# Lab notes: a helical minibinder on a helix-and-strand face of bacterial acylphosphatase

The target is a bacterial acylphosphatase, a small enzyme that cleaves acyl phosphates. The site considered here joins one of its helices to a neighboring strand, and its chemistry is mixed. Acidic side chains stand close to greasy ones, with a few small polar groups between them. A binder has to answer the negative charge without burying charge of its own against the nonpolar patches, and it has to cover those patches without leaving polar groups unpaired.

The structures are all predicted, and each binding verdict is read from the modelled interface. Nothing here has been measured, and whether any of these designs binds in reality is unknown.

Target sequence: MSNSFEDVEVKLERARLTLRILGQVQGVGFRFFIRKAVAGLPIDGWVRNEDDGTVSIVAEGPVEELNKLLEAVSEGPDEAEVDDVEVSWTSAFGDFEGFRVKLW

Starting binder, 76 residues: SRRRRRRRRFARIIFRQLERMLEHPHRYSDRVLAAIVSSIIRLARNDPELRRRASPVLARFLERNPGARALFSLAQ

Backbone model:
Amino acid sequence: MSNSFEDVEVKLERARLTLRILGQVQGVGFRFFIRKAVAGLPIDGWVRNEDDGTVSIVAEGPVEELNKLLEAVSEGPDEAEVDDVEVSWTSAFGDFEGFRVKLW
Amino acid sequence: SRRRRRRRRFARIIFRQLERMLEHPHRYSDRVLAAIVSSIIRLARNDPELRRRASPVLARFLERNPGARALFSLAQ
């Protein structure tokens, strides 16, 4: 019951990353860009267009994998013009089955 | 190009949010704080201006938050 479990916990700790992306971000392929970015990663959650014109992402997984998602989001799709991003890190709740694009 | 400028702008917007989270460290576990530090480093990897801005922020943060510093160091 040792240091190796602590080392693994740092790399495998699950969290929830919540993003709200503001700007010219709907209708530019953002949701599908995100689905592609998480494909093959152990990340659950969803991405959705919101009625106020923003894009919301809720993602759960190992912290190191969520960091890969955040890096990918910082690239964004070619047609998007991002004005602001709200970022929140919280504990994972385990409510998700896979990663989904919500159409509404 | 426009695409390169847009990507840098997007990354810098995210950096500002992460930097603000580090200003309130008691809201987060040491593991999440270490993840935020790693995120900032990844965002700044290919942006020399952002790297210059981030370096003193991260140094001061890690000095003031030894639990997060320890976890960040182990993840290296």

On the target, the helix part of the site runs from V63 to E75 and the strand part from V82 to T90. E71, E75, D83, D84 and E86 supply negative charge. V63, L70, V82, V85, V87 and W89 supply nonpolar surface. The binder is a bundle of helices whose first helix opens with a long run of arginines. Its starting placement on the target is too uncertain to read contacts from, so early comparisons rest mostly on the outcome.

## Helix 1 and the far end of the chain

Round 1 makes the double mutation I14F/L71F, with I14 in helix 1 and L71 in helix 4 of the binder. It is predicted to be deleterious, and the starting design stays in place. Both mutations swap an aliphatic side chain for a larger aromatic one. Neither residue has a dependable position before or after, so the contacts cannot say which change hurts.

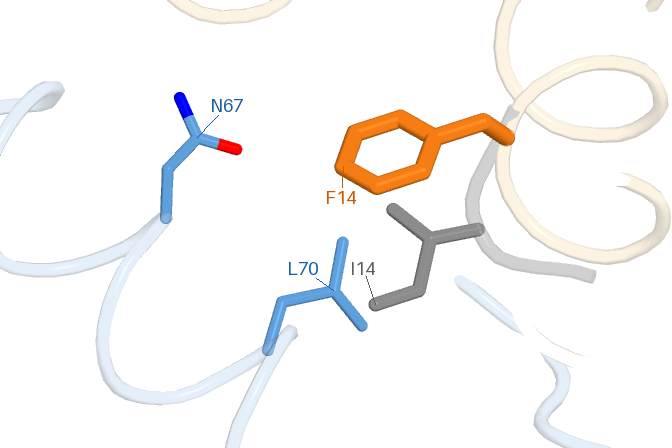
I14F on the binder near target residues N67 and L70, with the old side chain gray, the new one orange and the target's residues blue; the old binder is laid onto the new pose. Only one of the repeated predictions is pictured each time, with dashes for its possible hydrogen bonds; a bond that most other predictions lack is treated as absent in the text.

Round 2 makes R6S/F10L, both in helix 1. The pair is predicted to be neutral, and the starting design is kept. L10 now rests against the target's V82, while S6 finds no lasting partner. One nonpolar side chain has replaced another at position 10, which may be why so little changes.

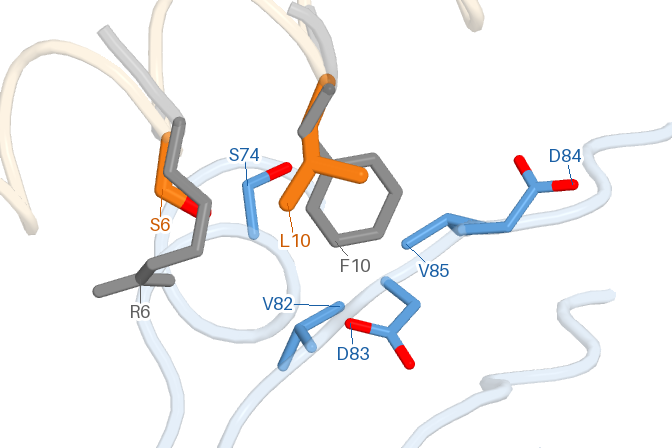
R6S and F10L near target residues S74, V82, D83, D84 and V85, with the old binder laid onto the new pose.

## Helix 2 and the middle of helix 1

Round 3 makes the single mutation R31A, in helix 2. Predicted affinity stays about level, so the starting design remains the reference. The mutation removes a long, positively charged side chain and leaves a small neutral one. With no reliable placement on either side of the change, the model offers no contact to credit or blame.

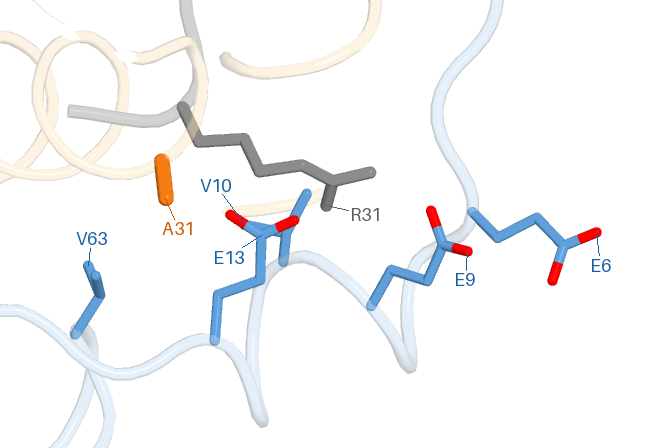
R31A near target residues E6, E9, V10, E13 and V63.

Round 4 makes Q17H/A35E, one mutation in helix 1 and one in helix 2. The predicted effect is negative, and neither is carried forward. Q17H trades an amide for an aromatic ring that can still hydrogen-bond, while A35E puts a longer, acidic side chain where a methyl group was. More negative charge facing an acidic target is a plausible cost, but the two mutations are not separated here.

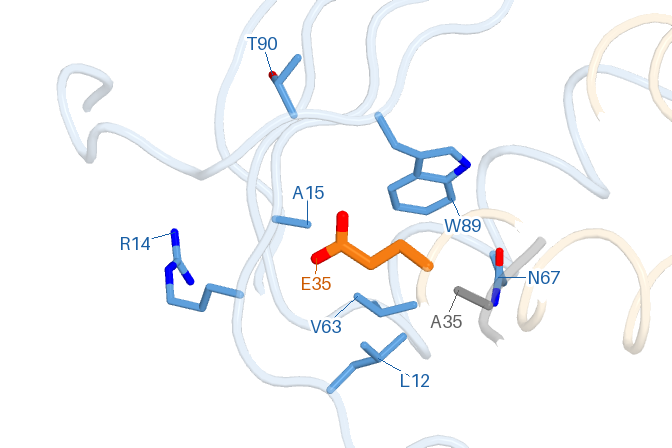
A35E near target residues L12, R14, A15, V63, N67, W89 and T90.

## The arginine-rich end and its neighbors

Round 5 makes R6K/Q17L, both in helix 1. It comes out behind in the prediction, and the starting design is retained. R6K preserves the positive charge, whereas Q17L gives up a polar group. That makes the leucine the likelier problem beside an acidic strand, though this is only an inference, since neither residue is placed reliably.

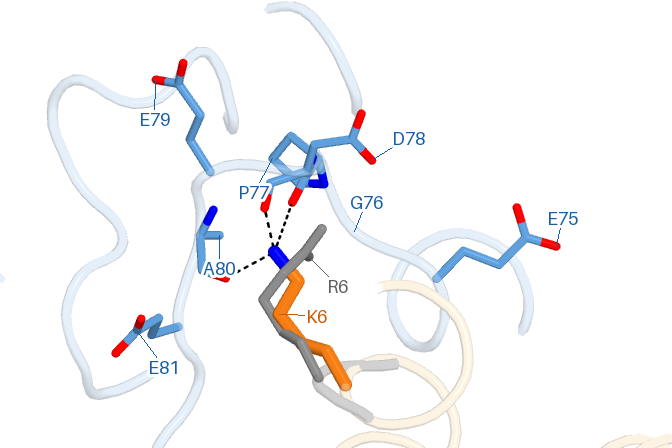
R6K near target residues E75, G76, P77, D78, E79, A80 and E81.

Round 6 makes I13V/S38A, in helix 1 and helix 2. This pair is also predicted to impair binding, and it is dropped. Valine is slightly smaller than isoleucine, and alanine lacks serine's hydroxyl, so each position loses a little. Which loss matters cannot be read from the model.

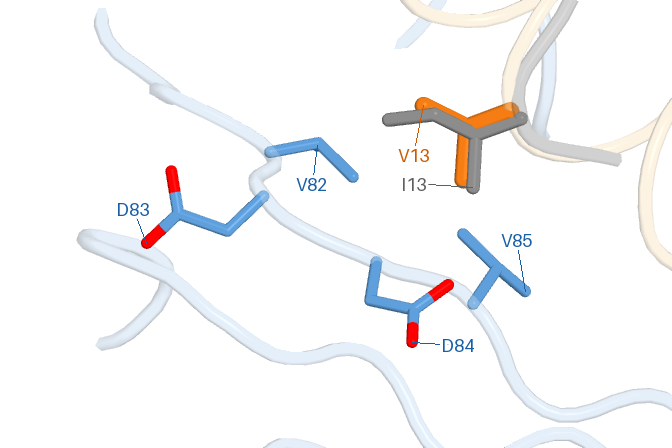
I13V near target residues V82, D83, D84 and V85.

Round 7 makes R3K, near the start of helix 1. The prediction barely moves, and the starting design stands. Both side chains are long and positively charged, which fits a neutral result near acidic residues, although the contacts themselves remain unresolved.

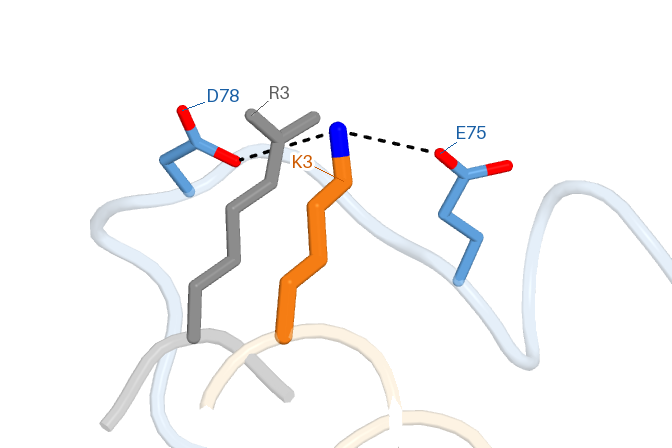
R3K near target residues E75 and D78.

Round 8 makes R42N/A75N, the first in helix 2 and the second in the loop at the end of the chain. It is predicted to be neutral, and the best design so far is still the starting one. R42N gives up a positive charge and much of the side chain's length, yet no clear penalty appears. The uncertain placement leaves that unexplained.

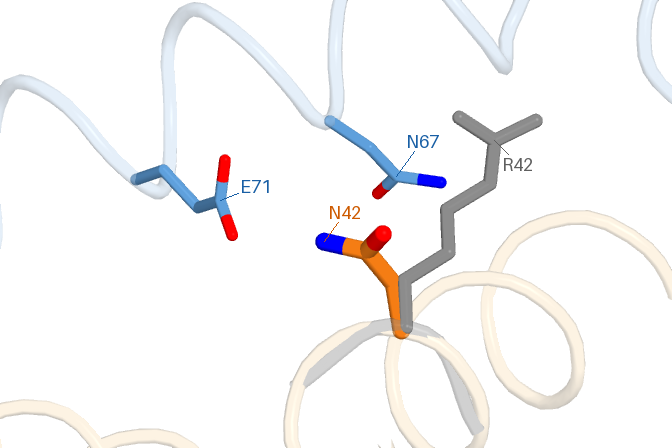
R42N near target residues N67 and E71, with the old binder laid onto the new pose.

## Positions 10 and 17 of helix 1

Round 9 makes F10N/Q17R, both in helix 1. It comes out far ahead in the prediction and becomes the best design so far. The binder now has a placement that can be read. The side chain of N10 hydrogen-bonds to the backbone of the target's S74 and lies against S74 and V82. R17 forms a salt bridge with D84 and rests along E86. A small amide beside a polar backbone and a positive charge beside two acids both look like good matches, but the pair arrived together and the gain cannot be divided between them.

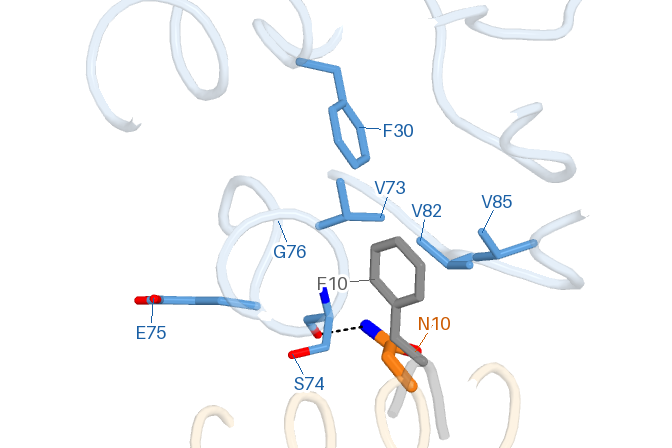
F10N near target residues F30, V73, S74, E75, G76, V82 and V85.

## Helices 2, 3 and 4

Round 10 makes R45Q/L71F on that new background, in helix 2 and helix 4. Predicted affinity is essentially unchanged, and the pair is not adopted. R45 had a salt bridge with the target's E71, and Q45 has no lasting contact in its place. At position 71, leucine only grazed L12, while F71 gains a backbone-to-backbone hydrogen bond with K11. R17 also picks up a hydrogen bond to the backbone of V85. These small gains may offset the lost salt bridge.

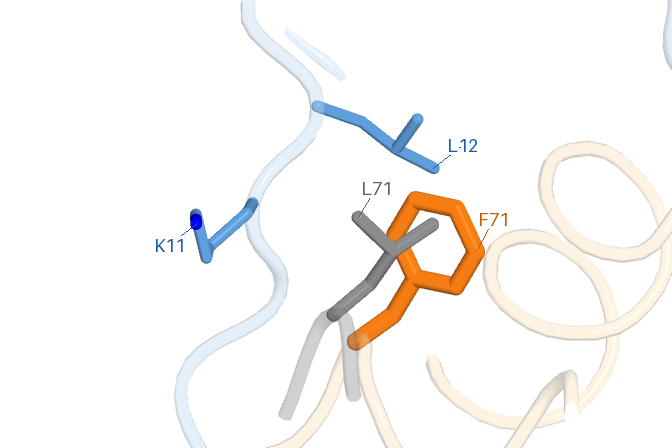
L71F near target residues K11 and L12.

Round 11 makes A35E/S55I, in helix 2 and helix 3. Predicted affinity falls sharply, and the best design so far is unchanged. E35 still touches V63 and W89, as A35 did, but it now brings a negative charge to that nonpolar pair, which is a likely source of strain. S55 had rested against the target's F5, and I55 loses that contact. The whole binder moves in the model: V32, S38 and I41 let go of T90, V10 and V8, while I13 and I14 find D83 and V73. The two mutations cannot be told apart here.

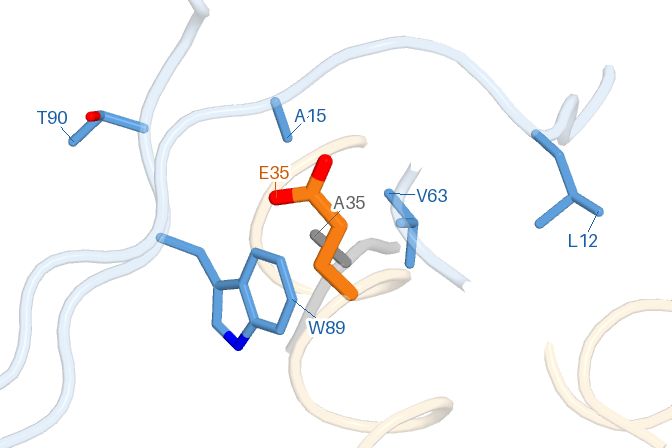
A35E near target residues L12, A15, V63, W89 and T90.

Round 12 makes R31P, in helix 2. It is predicted to be beneficial, by a plain margin, and is carried forward. The contacts do not account for it. R31 only skimmed L12, E13 and R14, P31 only skims L12, and I41 loses its contact with V8. Proline stiffens the chain, so the benefit may lie in the binder's own shape rather than in anything it touches.

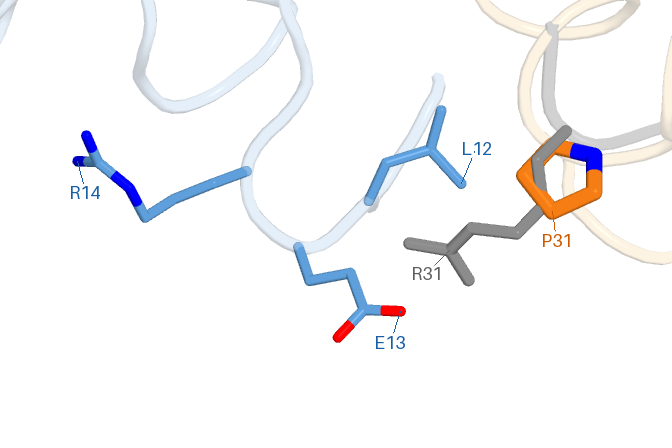
R31P near target residues L12, E13 and R14.

## Helix 1 and the C-terminal end

Round 13 makes R9N/I14N, both in helix 1. The predicted effect is strongly negative, and the best design so far keeps R9 and I14. Before the change, I14 was nestled against L70, S74 and V85, and R9 lightly met V82. Afterwards the model no longer places either residue dependably. Putting a polar amide where isoleucine met nonpolar side chains is a likely cause, though R9N came with it.

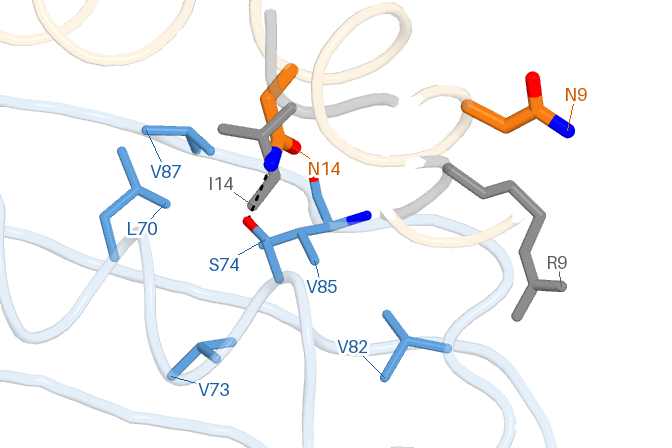
R9N and I14N near target residues L70, V73, S74, V82, V85 and V87.

Round 14 makes L71R/A75P, in helix 4 and the loop after it. The outcome is predicted to be neutral, and the pair is set aside. L71 had only a glancing contact with V10, and R71 has no lasting one. P75 now rests against the target's D7, and P31 finds E13. Little was at stake at position 71, so little appears to be lost.

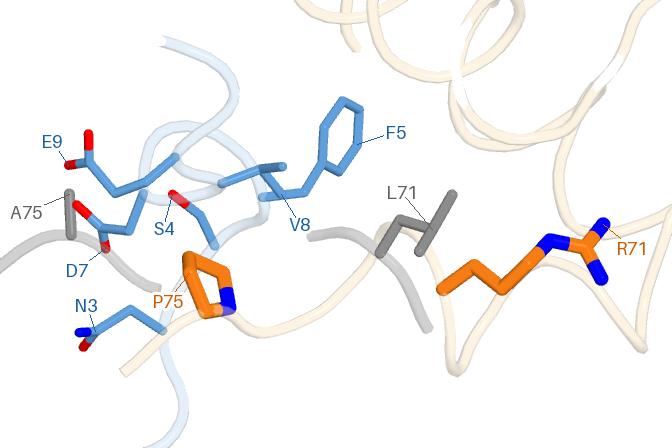
L71R and A75P near target residues N3, S4, F5, D7, V8 and E9, with the old binder laid onto the new pose.

Round 15 makes I13L, in helix 1. The prediction shows no real difference, and I13 stays. I13 sat against D84, while L13 touches V82, D83 and D84 only lightly. Elsewhere I41 regains V8, R51 reaches F5, and L71 makes a backbone-to-backbone hydrogen bond with K11. The two side chains are close in size and equally nonpolar, which fits a level result.

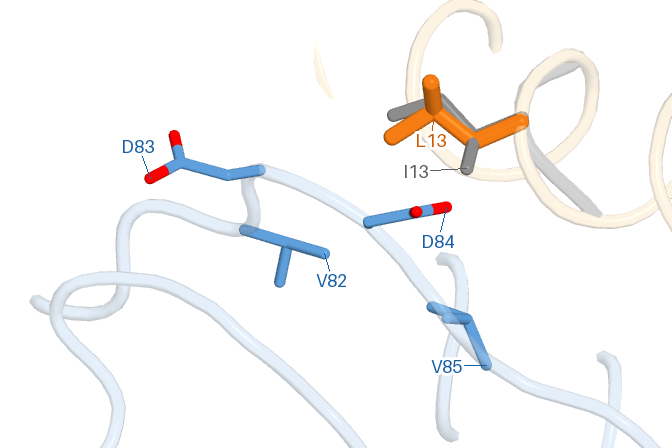
I13L near target residues V82, D83, D84 and V85.

Round 16 makes N10K, in helix 1. It is predicted to impair binding severely, and N10 is kept. The hydrogen bond to the backbone of S74 is gone, along with the contacts to S74 and V82, and K10 has no dependable position. This mutation came alone, so the loss belongs to position 10. Lysine's longer, charged side chain probably does not fit where the short amide did.

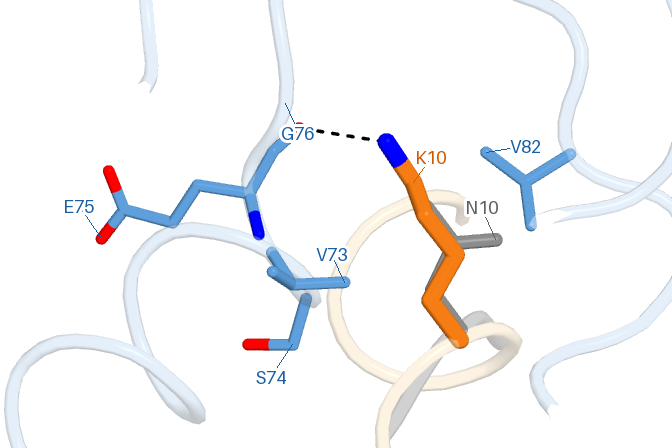
N10K near target residues V73, S74, E75, G76 and V82.

Round 17 makes R17N, also in helix 1. Predicted affinity neither rises nor falls noticeably, so R17 remains. The arginine's salt bridge with D84 and its contact with E86 give way to hydrogen bonds from N17 to D84 and to the backbone of V85. R6 also loses a hydrogen bond to the backbone of G76. A neutral polar group that still reaches D84 seems able to stand in for the charge.

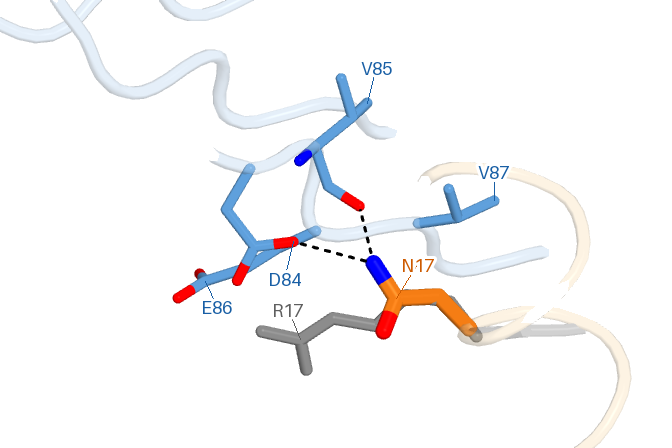
R17N near target residues D84, V85, E86 and V87.

## Helix 2 along the target's N67, E71 and W89

Round 18 makes I36Y/R42F, both in helix 2. It comes out ahead in the prediction by a plain margin, and the pair joins the best design so far. I36 had lain against W89. Y36 covers S88 as well and adds a side-chain hydrogen bond to the backbone of W89. At position 42, arginine's salt bridge with E71 disappears, but F42 still lies against N67 and E71. S39 also comes to rest on W89, at the cost of its hydrogen bond to N67, and I14 and R17 lose their contacts with L70 and E86. Tyrosine suits a site that offers both an aromatic ring and a polar backbone, but the two mutations share the credit.

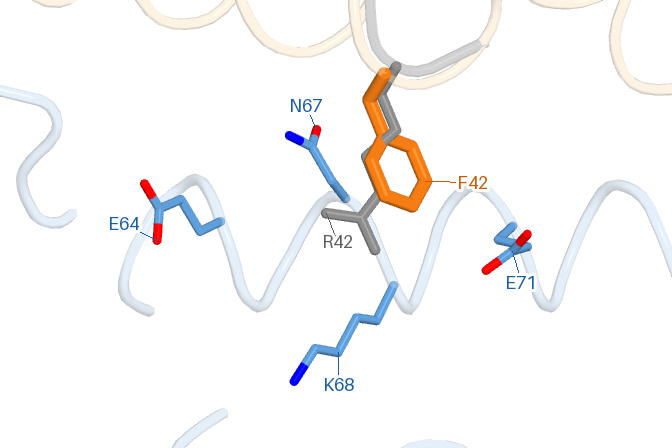
R42F near target residues E64, N67, K68 and E71.

Round 19 makes A34W, in helix 2. The mutation is predicted to be neutral, and A34 is kept. A34 only grazed V10, whereas W34 lies against K11, and R6 gains a hydrogen bond to the backbone of P77. The added aromatic surface meets a single charged residue, which may be why it brings no predicted benefit.

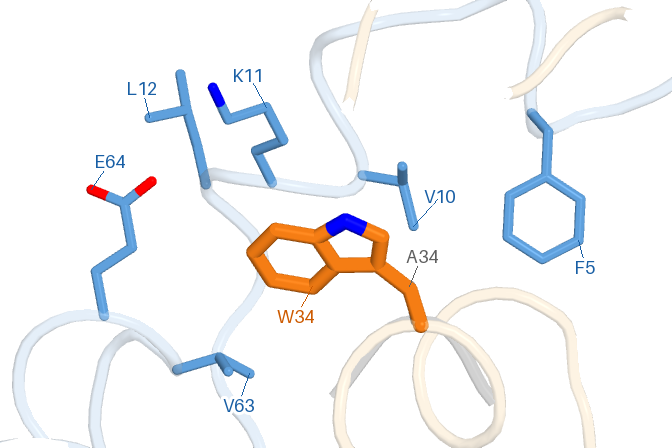
A34W near target residues F5, V10, K11, L12, V63 and E64.

## The best design overall

The best design overall carries F10N, Q17R, R31P, I36Y and R42F, and it is predicted to bind far better than the starting one.

Final binder: SRRRRRRRRNARIIFRRLERMLEHPHRYSDPVLAAYVSSIIFLARNDPELRRRASPVLARFLERNPGARALFSLAQ

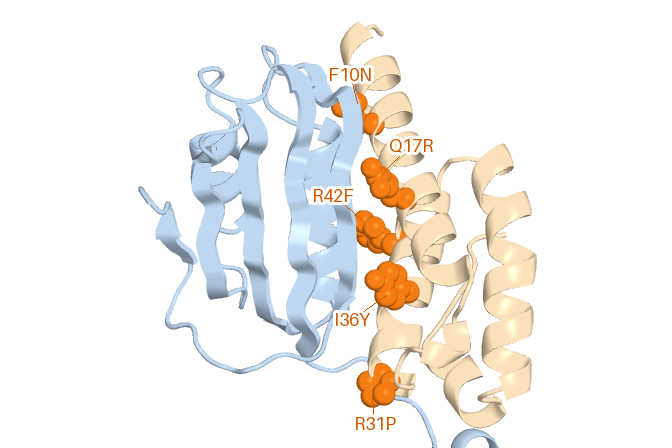
The whole final complex, with the target pale blue, the binder pale orange, and the side chains that differ from the start shown as orange spheres.

## What this target wants from a binder

The predictions favor two helices working together. Helix 1 follows the end of the target's helix and the acidic strand, and helix 2 covers W89 and the N67 to E71 stretch.

On helix 1, position 10 wants a short, polar side chain that can hydrogen-bond to the backbone of S74. Asparagine does this, and lysine, tested alone, is the clearest thing to avoid. Position 17 wants a polar group that reaches D84. Arginine and asparagine come out level, while leucine and histidine appear only in losing pairs, so the case against them is weaker. Positions 13 and 14 favor nonpolar side chains. Leucine serves about as well as isoleucine at 13, and asparagine at 14 belongs to a strongly losing pair, as does the loss of R9. R3 and R6 form salt bridges with D78 in the final model. Lysine is tolerated at 3, but a strict need for arginine at 6 is not shown.

On helix 2, position 35 favors a small, neutral residue against V63 and W89. Glutamate there sits in two losing pairs, so an acid is best avoided, with some doubt because it never came alone. Tyrosine at 36 and phenylalanine at 42 are favored as a pair, the first on S88 and W89, the second on N67 and E71. Proline at 31 is favored on its own, for reasons the contacts do not show.

Other contacts look less critical. R45 pairs with E71, yet losing that salt bridge alongside L71F costs nothing noticeable in the prediction. Position 71 tolerates several side chains, and extra bulk at 34 adds nothing. The predictions favor matching each part of this face in kind: polar groups for the exposed backbone and the acids, nonpolar or aromatic ones for the valines and W89. They do not favor adding charge or size for its own sake.